# Fitting a helical minibinder to a fungal DRBM domain

A single tyrosine is the only aromatic residue in this binding site, a patch of strands and loops that also offers leucines, aspartates and stretches of bare backbone. The target is a DRBM domain-containing protein from Sistotremastrum, and the binder is an 86-residue minibinder. All structures and binding effects here are computed rather than measured, so they may be mistaken.

Target sequence: MPGQTEWQRFQALIRAHQFQTDDYLNKLNELAQQNHINLTWNDTSDGPSHDKLWQSYPTVGGEALGKFLQAAANRQAARGLSAREVYSQIRGL

Starting binder: MSSSEEEREFEFSQRFIRLARRMLKVLEEISSEEQRIETFKAILRLLRNMIKKFPKSVADEVIKEIKDFVRDDPILSEELEKFLKQ

Folding the sequences together gives this model.
Amino acid sequence: MPGQTEWQRFQALIRAHQFQTDDYLNKLNELAQQNHINLTWNDTSDGPSHDKLWQSYPTVGGEALGKFLQAAANRQAARGLSAREVYSQIRGL
Amino acid sequence: MSSSEEEREFEFSQRFIRLARRMLKVLEEISSEEQRIETFKAILRLLRNMIKKFPKSVADEVIKEIKDFVRDDPILSEELEKFLKQ
């Protein structure tokens, strides 16, 4: 639709696609790729290697979406929690 | 509490303080004031959920860090006061 941002387009796609598994990170990445949405994950960490704390949030079409920031003990877990937050909020769960 | 346990508690609290600072630093990447306020609220909710699992001393230190971060920002200071009343 004219005038929509990539984030607005991605929200509409998420509303239209009920995920059948709880693999939200892989499912969002797949949905974005299939629809030519530029989805990236901003990861940072702190702490010693055996005790790192990670945080992650998405950027869609250049729009940093810090409201989906999540934290976990490893990178993939932080991304997974952030992806779950995106899916849950957009679908009203 | 043993001296070894006190050292672990101190290291643990410092780790969460550093995490809180890193979360707040995300706000520097947000150009929209509306998005910045929404991101700040999300950070507060995330920190509250994490702090529930930890000693009050850690919670107080994290809250102090947030207060210091927003000291000169009246909009975010108001949001913090609203949040703390919940």

The binder's first helix faces the target's Asp46, Asp51, Leu53 and Tyr57, while its second follows the target loop around Lys67 and Leu69. Every swap is in the binder, and each design is compared with the baseline, the best design so far.

## 1. Thr39 to Tyr

This swap is predicted to be strongly deleterious. Thr39, in the second helix, packs against target Gly66 and hydrogen-bonds to the backbone of Lys67. With tyrosine, no reliable complex emerges. A large ring probably cannot fit where a short side chain reaches the target's main chain.

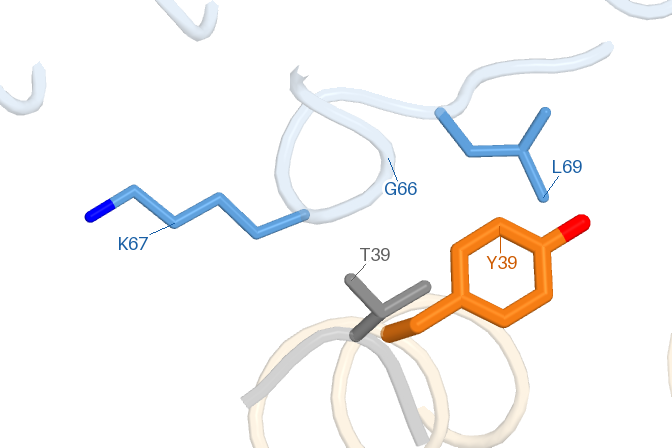
Thr39 to Tyr beside target Gly66, Lys67 and Leu69, with the old side chain gray, the new one orange and target residues blue. Here and below, any dashes link polar atoms that lie close in one sampled model; a bond that most other predictions lack is treated as absent in the text.

## 2. Leu19 to Phe and Leu46 to Met

Predicted affinity decreases. In the first helix, Phe19 keeps the leucine's contact with target Leu53 and extends to Gln55 and Ala71. In the second, Met46 meets target Leu69 and Gln70, just as leucine does. The contacts do not explain the loss, but touching more residues is evidently no guarantee of improvement.

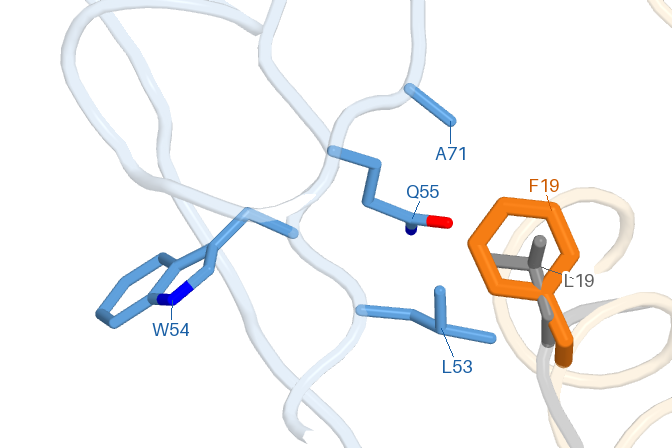
Leu19 to Phe near target Leu53, Trp54, Gln55 and Ala71.

## 3. Arg15 to Ile and Glu38 to Trp

The pair is expected to reduce affinity sharply, and the binder's placement becomes uncertain. Arg15, in the first helix, forms a salt bridge with target Asp51 and rests against Leu53, while Glu38, in the second, only grazes Lys67. Isoleucine cannot pair with an acid and tryptophan adds considerable bulk, so either could be responsible.

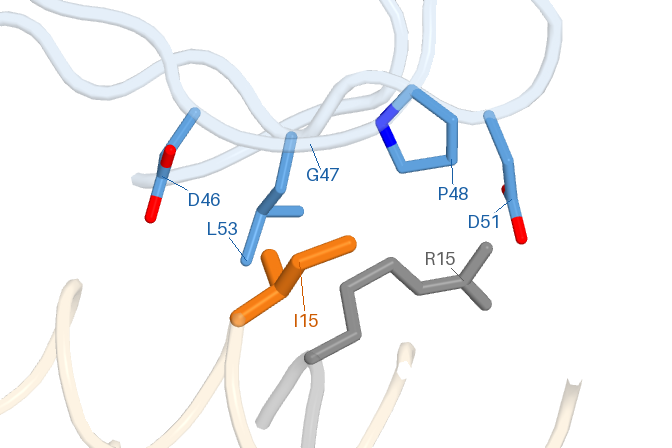
Arg15 to Ile near target Asp46, Gly47, Pro48, Asp51 and Leu53.

## 4. Leu19 to Ile

This design is predicted to bind better and becomes the baseline. Both side chains pack against target Leu53. Isoleucine is just as large and hydrophobic but branches closer to the backbone, which may give a snugger fit against that strand.

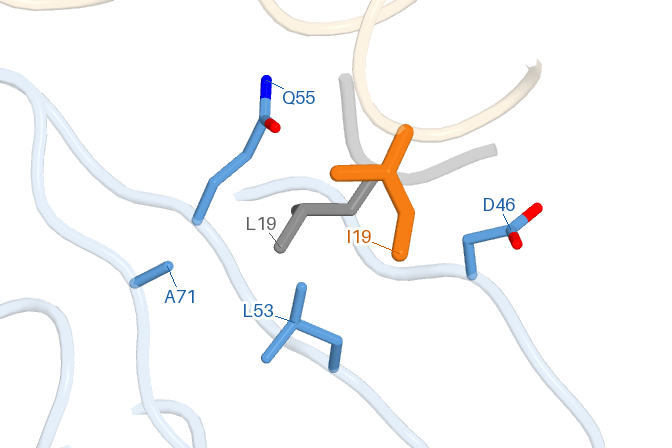
Leu19 to Ile near target Asp46, Leu53, Gln55 and Ala71.

## 5. Arg15 to Met and Ile19 to Val

Predicted affinity falls steeply. Met15 touches target Gly47 but gives up the arginine's salt bridge and backbone hydrogen bond with Asp51. The smaller Val19 contacts target Leu53 and Asp46. Binder Arg22 also loses its hold on target Ser45 and Asp46. A weakened polar network is a plausible cause, though the swaps cannot be separated.

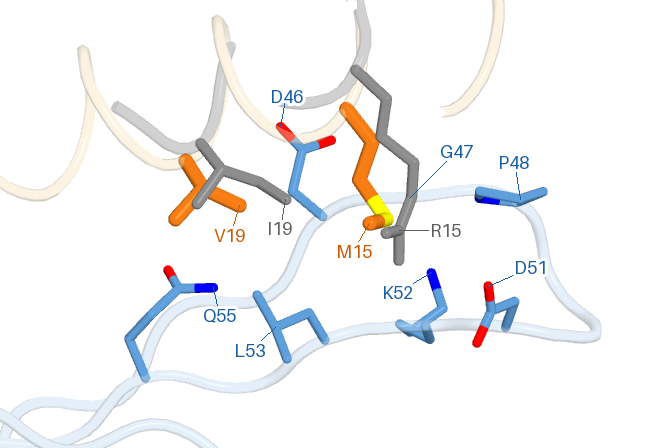
Arg15 to Met and Ile19 to Val near target Asp46, Asp51, Leu53 and their neighbors.

## 6. Ile43 to Leu and Met50 to Gln

Together these second-helix swaps are computed to be highly unfavorable, leaving no dependable binding arrangement. In the baseline, Ile43 only brushes target Leu69, and Met50 lies against Leu53. A polar amide may be a poor partner for that leucine, but reshaping position 43 could also disturb the binder's own packing.

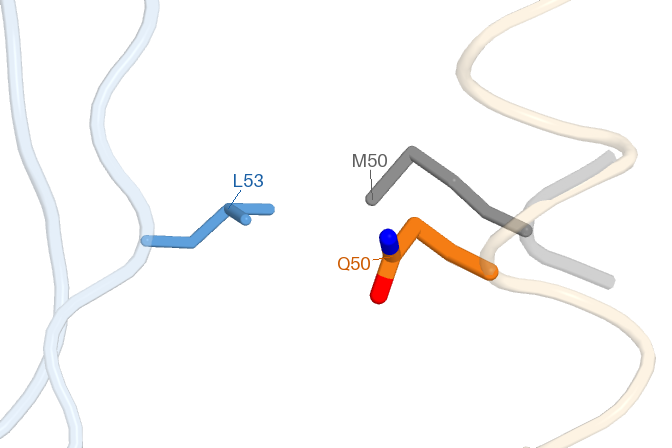
Met50 to Gln beside target Leu53.

## 7. Ser2 to Asn and Arg22 to Gln

The combination is expected to enhance affinity, and both swaps carry forward. Position 2, in a loop, makes no lasting target contact either way. In the first helix, Arg22 bonds to target Asp46 and the Ser45 backbone; Gln22 instead hydrogen-bonds to Thr44, packs against Gln55 and bonds to it through backbone. A neutral amide may suit these polar strand residues, although it is not tested alone.

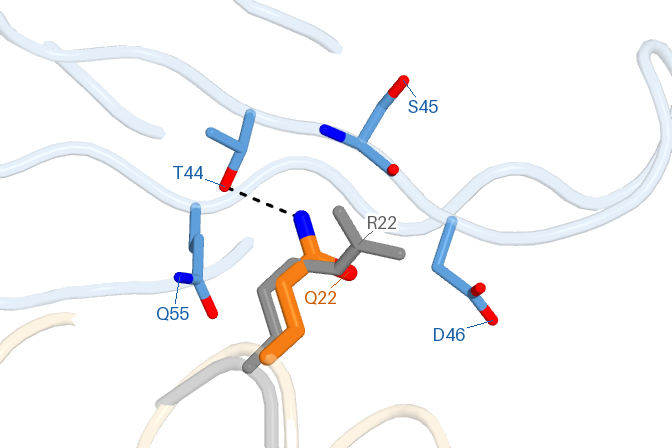
Arg22 to Gln among target Thr44, Ser45, Asp46 and Gln55.

## 8. Glu29 to Asn and Ile30 to Leu

These swaps are predicted to be neutral, so the baseline stands. At the end of the first helix, Asn29 hydrogen-bonds to target Tyr57, which glutamate scarcely reaches. In the following loop, Leu30 preserves the contact with target Ala64. The new bond may be too exposed to water to add much.

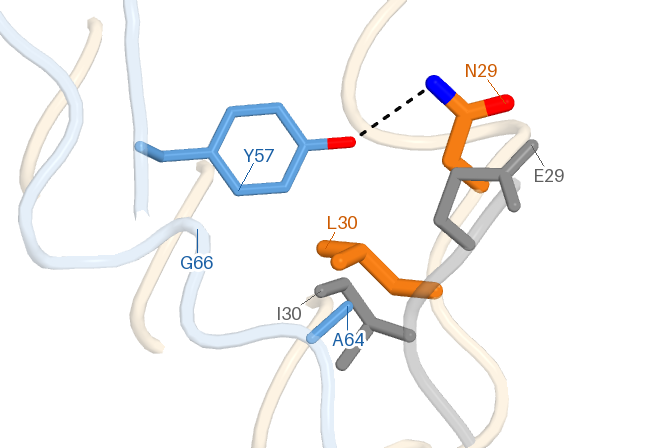
Glu29 to Asn and Ile30 to Leu near target Tyr57, Ala64 and Gly66.

## 9. Glu29 to Arg and Ala42 to Leu

This design is predicted to bind far worse, and it finds no convincing position on the target. Glu29 has only glancing contact with target Tyr57 and Ala64, whereas Ala42, in the second helix, sits against Lys67. Leucine may crowd that loop, but the charge reversal at 29 could contribute too.

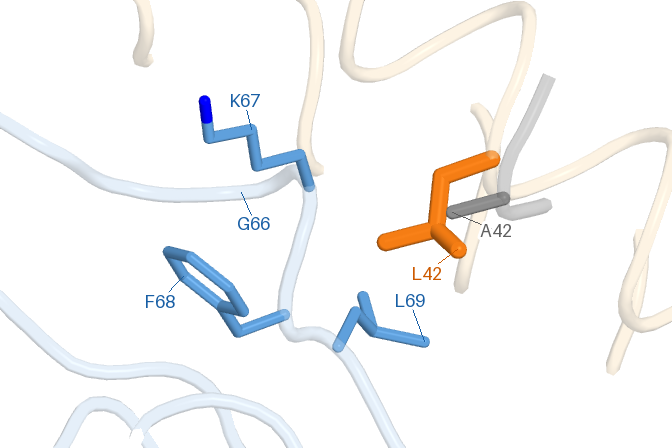
Ala42 to Leu beside target Gly66, Lys67, Phe68 and Leu69.

## 10. Leu46 to Met

On its own, this swap is computed to be very unfavorable. Methionine keeps target Leu69 but loses Gln70, and binder Met50 parts from target Leu53. Leucine's branched tip probably fits here better than a flexible chain. The swap may also have contributed to the loss in design 2, although the baseline has since changed.

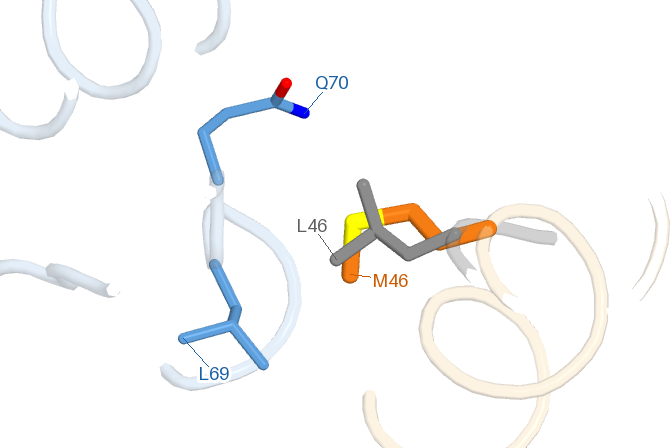
Leu46 to Met beside target Leu69 and Gln70.

## 11. Arg15 to Tyr and Leu46 to Val

A large drop in affinity is predicted. Tyr15 lies against target Gly47 and Pro48 and still hydrogen-bonds to the Asp51 backbone, but the salt bridge is gone. The shorter Val46 keeps target Leu69 without reaching Gln70. Contacts shift along the first helix too, including the loss of binder Gln22's backbone bond with target Gln55. Either swap could be costly.

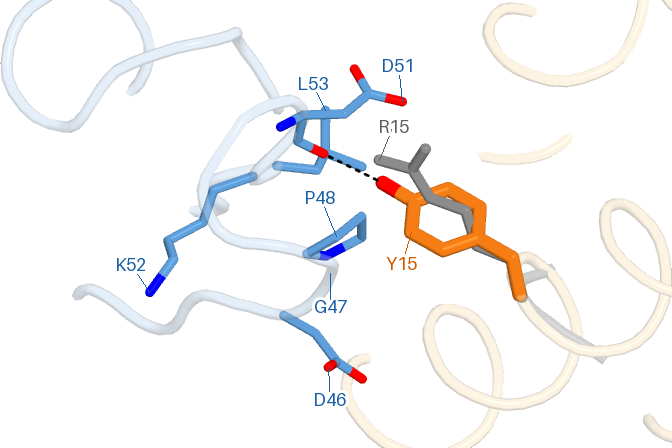
Arg15 to Tyr near target Asp46, Gly47, Pro48 and Asp51 to Leu53.

## 12. Ile30 to Val and Ala42 to Thr

Predicted affinity increases, and both swaps join the baseline. Val30 still meets target Ala64. Thr42 keeps the alanine's contact with target Lys67, hydrogen-bonds to its backbone and reaches Leu69. Threonine's hydroxyl and methyl seem well matched to this loop, though Val30 may share the credit.

Elsewhere, binder Arg15 gains a salt bridge and backbone hydrogen bond with target Asp46, which Ile19 now also touches. Binder Gln22 gives up its bond to target Thr44 and its packing and backbone bond with Gln55.

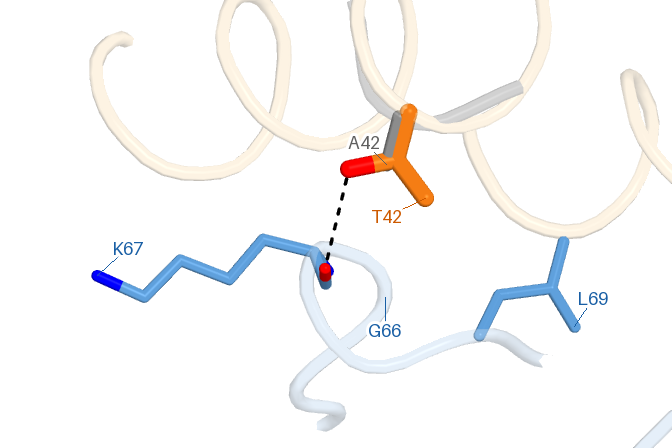
Ala42 to Thr beside target Gly66, Lys67 and Leu69.

## 13. Phe12 to Leu

Predicted affinity is essentially unchanged, and the swap is not kept. Neither side chain at this first-helix position stays in contact with the target, which is consistent with the lack of effect.

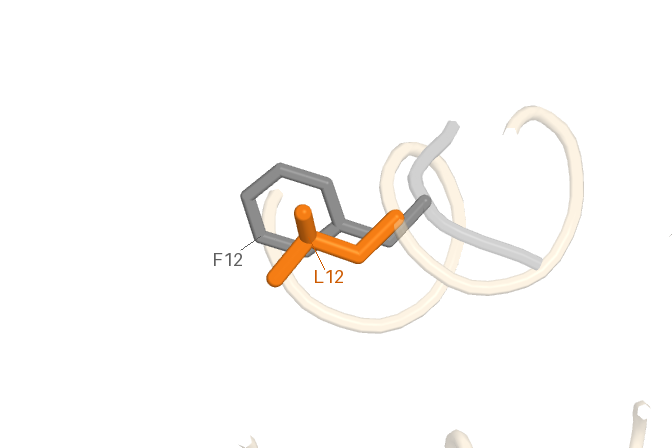
Phe12 to Leu, with no target residue close enough to draw.

## 14. Met23 to Leu and Thr39 to Tyr

The pair is predicted to be severely deleterious, with no trustworthy complex. In the baseline, Met23 reaches from the first helix to target Leu69, and Thr39 holds the Gly66–Lys67 stretch. Tyr39 alone is similarly disruptive in design 1, so this says little about Leu23.

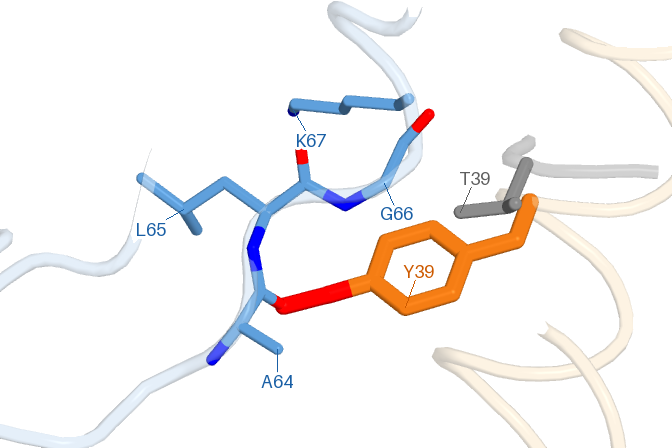
Thr39 to Tyr beside the target loop from Ala64 to Lys67.

## 15. Gln35 to Asp and Lys52 to Ala

These second-helix swaps are computed to make little difference and are left behind. Gln35 packs against target Leu65 and Lys67 and bonds to the backbone of Gly66 and Lys67. Asp35 loses all this and approaches the like charge of target Glu63, while binder Val30 leaves target Ala64. Position 52 has no persistent contact. Why these losses cost so little is unclear.

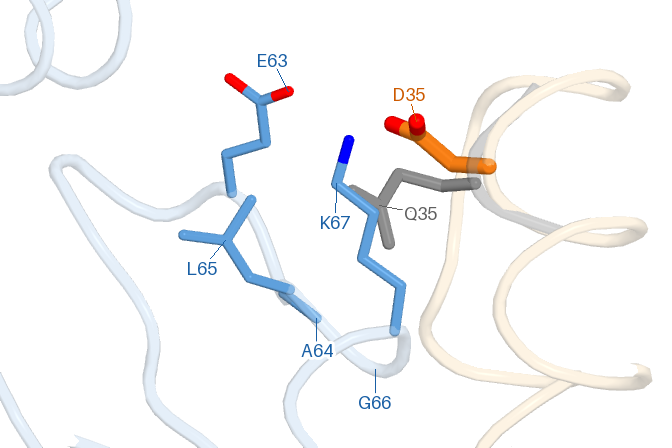
Gln35 to Asp beside the target loop from Glu63 to Lys67.

## 16. Met50 to Gln and Lys85 to Ala

This design is expected to reduce affinity. Gln50 drops the methionine's contact with target Leu53, and position 85, in the fourth helix, has no steady partner either way. Binder Arg15 loses its bonds to target Asp46, while Gln22 trades a hydrogen bond with Gln55 for one with Thr44. Lost hydrophobic packing is the likelier cause, in line with design 6.

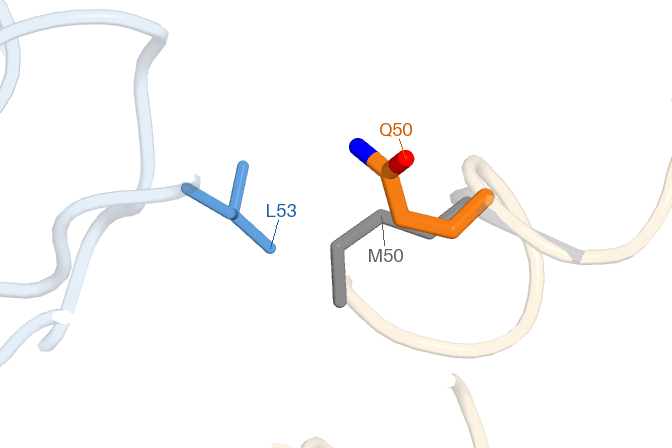
Met50 to Gln next to target Leu53.

## The final design

Design 12 is the best overall and is predicted to bind far better than the start, with a confidently modelled interface. It carries Ser2 to Asn, Leu19 to Ile, Arg22 to Gln, Ile30 to Val and Ala42 to Thr.

Final binder: MNSSEEEREFEFSQRFIRIARQMLKVLEEVSSEEQRIETFKTILRLLRNMIKKFPKSVADEVIKEIKDFVRDDPILSEELEKFLKQ

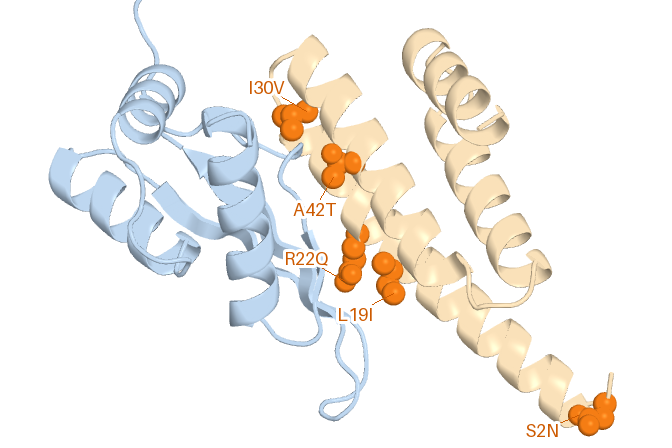
The final complex, with the target pale blue, the binder pale orange and side chains that differ from the start as orange spheres.

## What this target wants

The predictions favor a hydrophobic center of closely fitted aliphatic side chains. Binder Ile19 and Met50 cover target Leu53, while Met23 and Leu46 cover Leu69. Shape matters: isoleucine outperforms leucine at 19, and leucine outperforms methionine at 46. Binder Val26 and Val30 extend the packing to target Tyr57 and Ala64.

On one side, the favored design offers positive charge, with Arg15 pairing with target Asp46 and Asp51, and Arg18 with Asp46. Neutral Gln22 hydrogen-bonds to target Ser45 and Gln55. On the other side, small hydroxyl-bearing residues, Thr39 and Thr42, bond to the target's Lys67 backbone.

The clearest things to avoid are tyrosine at 39 and methionine at 46. Removing the charge at 15, making 50 polar and putting leucine at 42 also accompany predicted losses, though only in paired swaps. Positions 12, 35 and 52 appear more forgiving.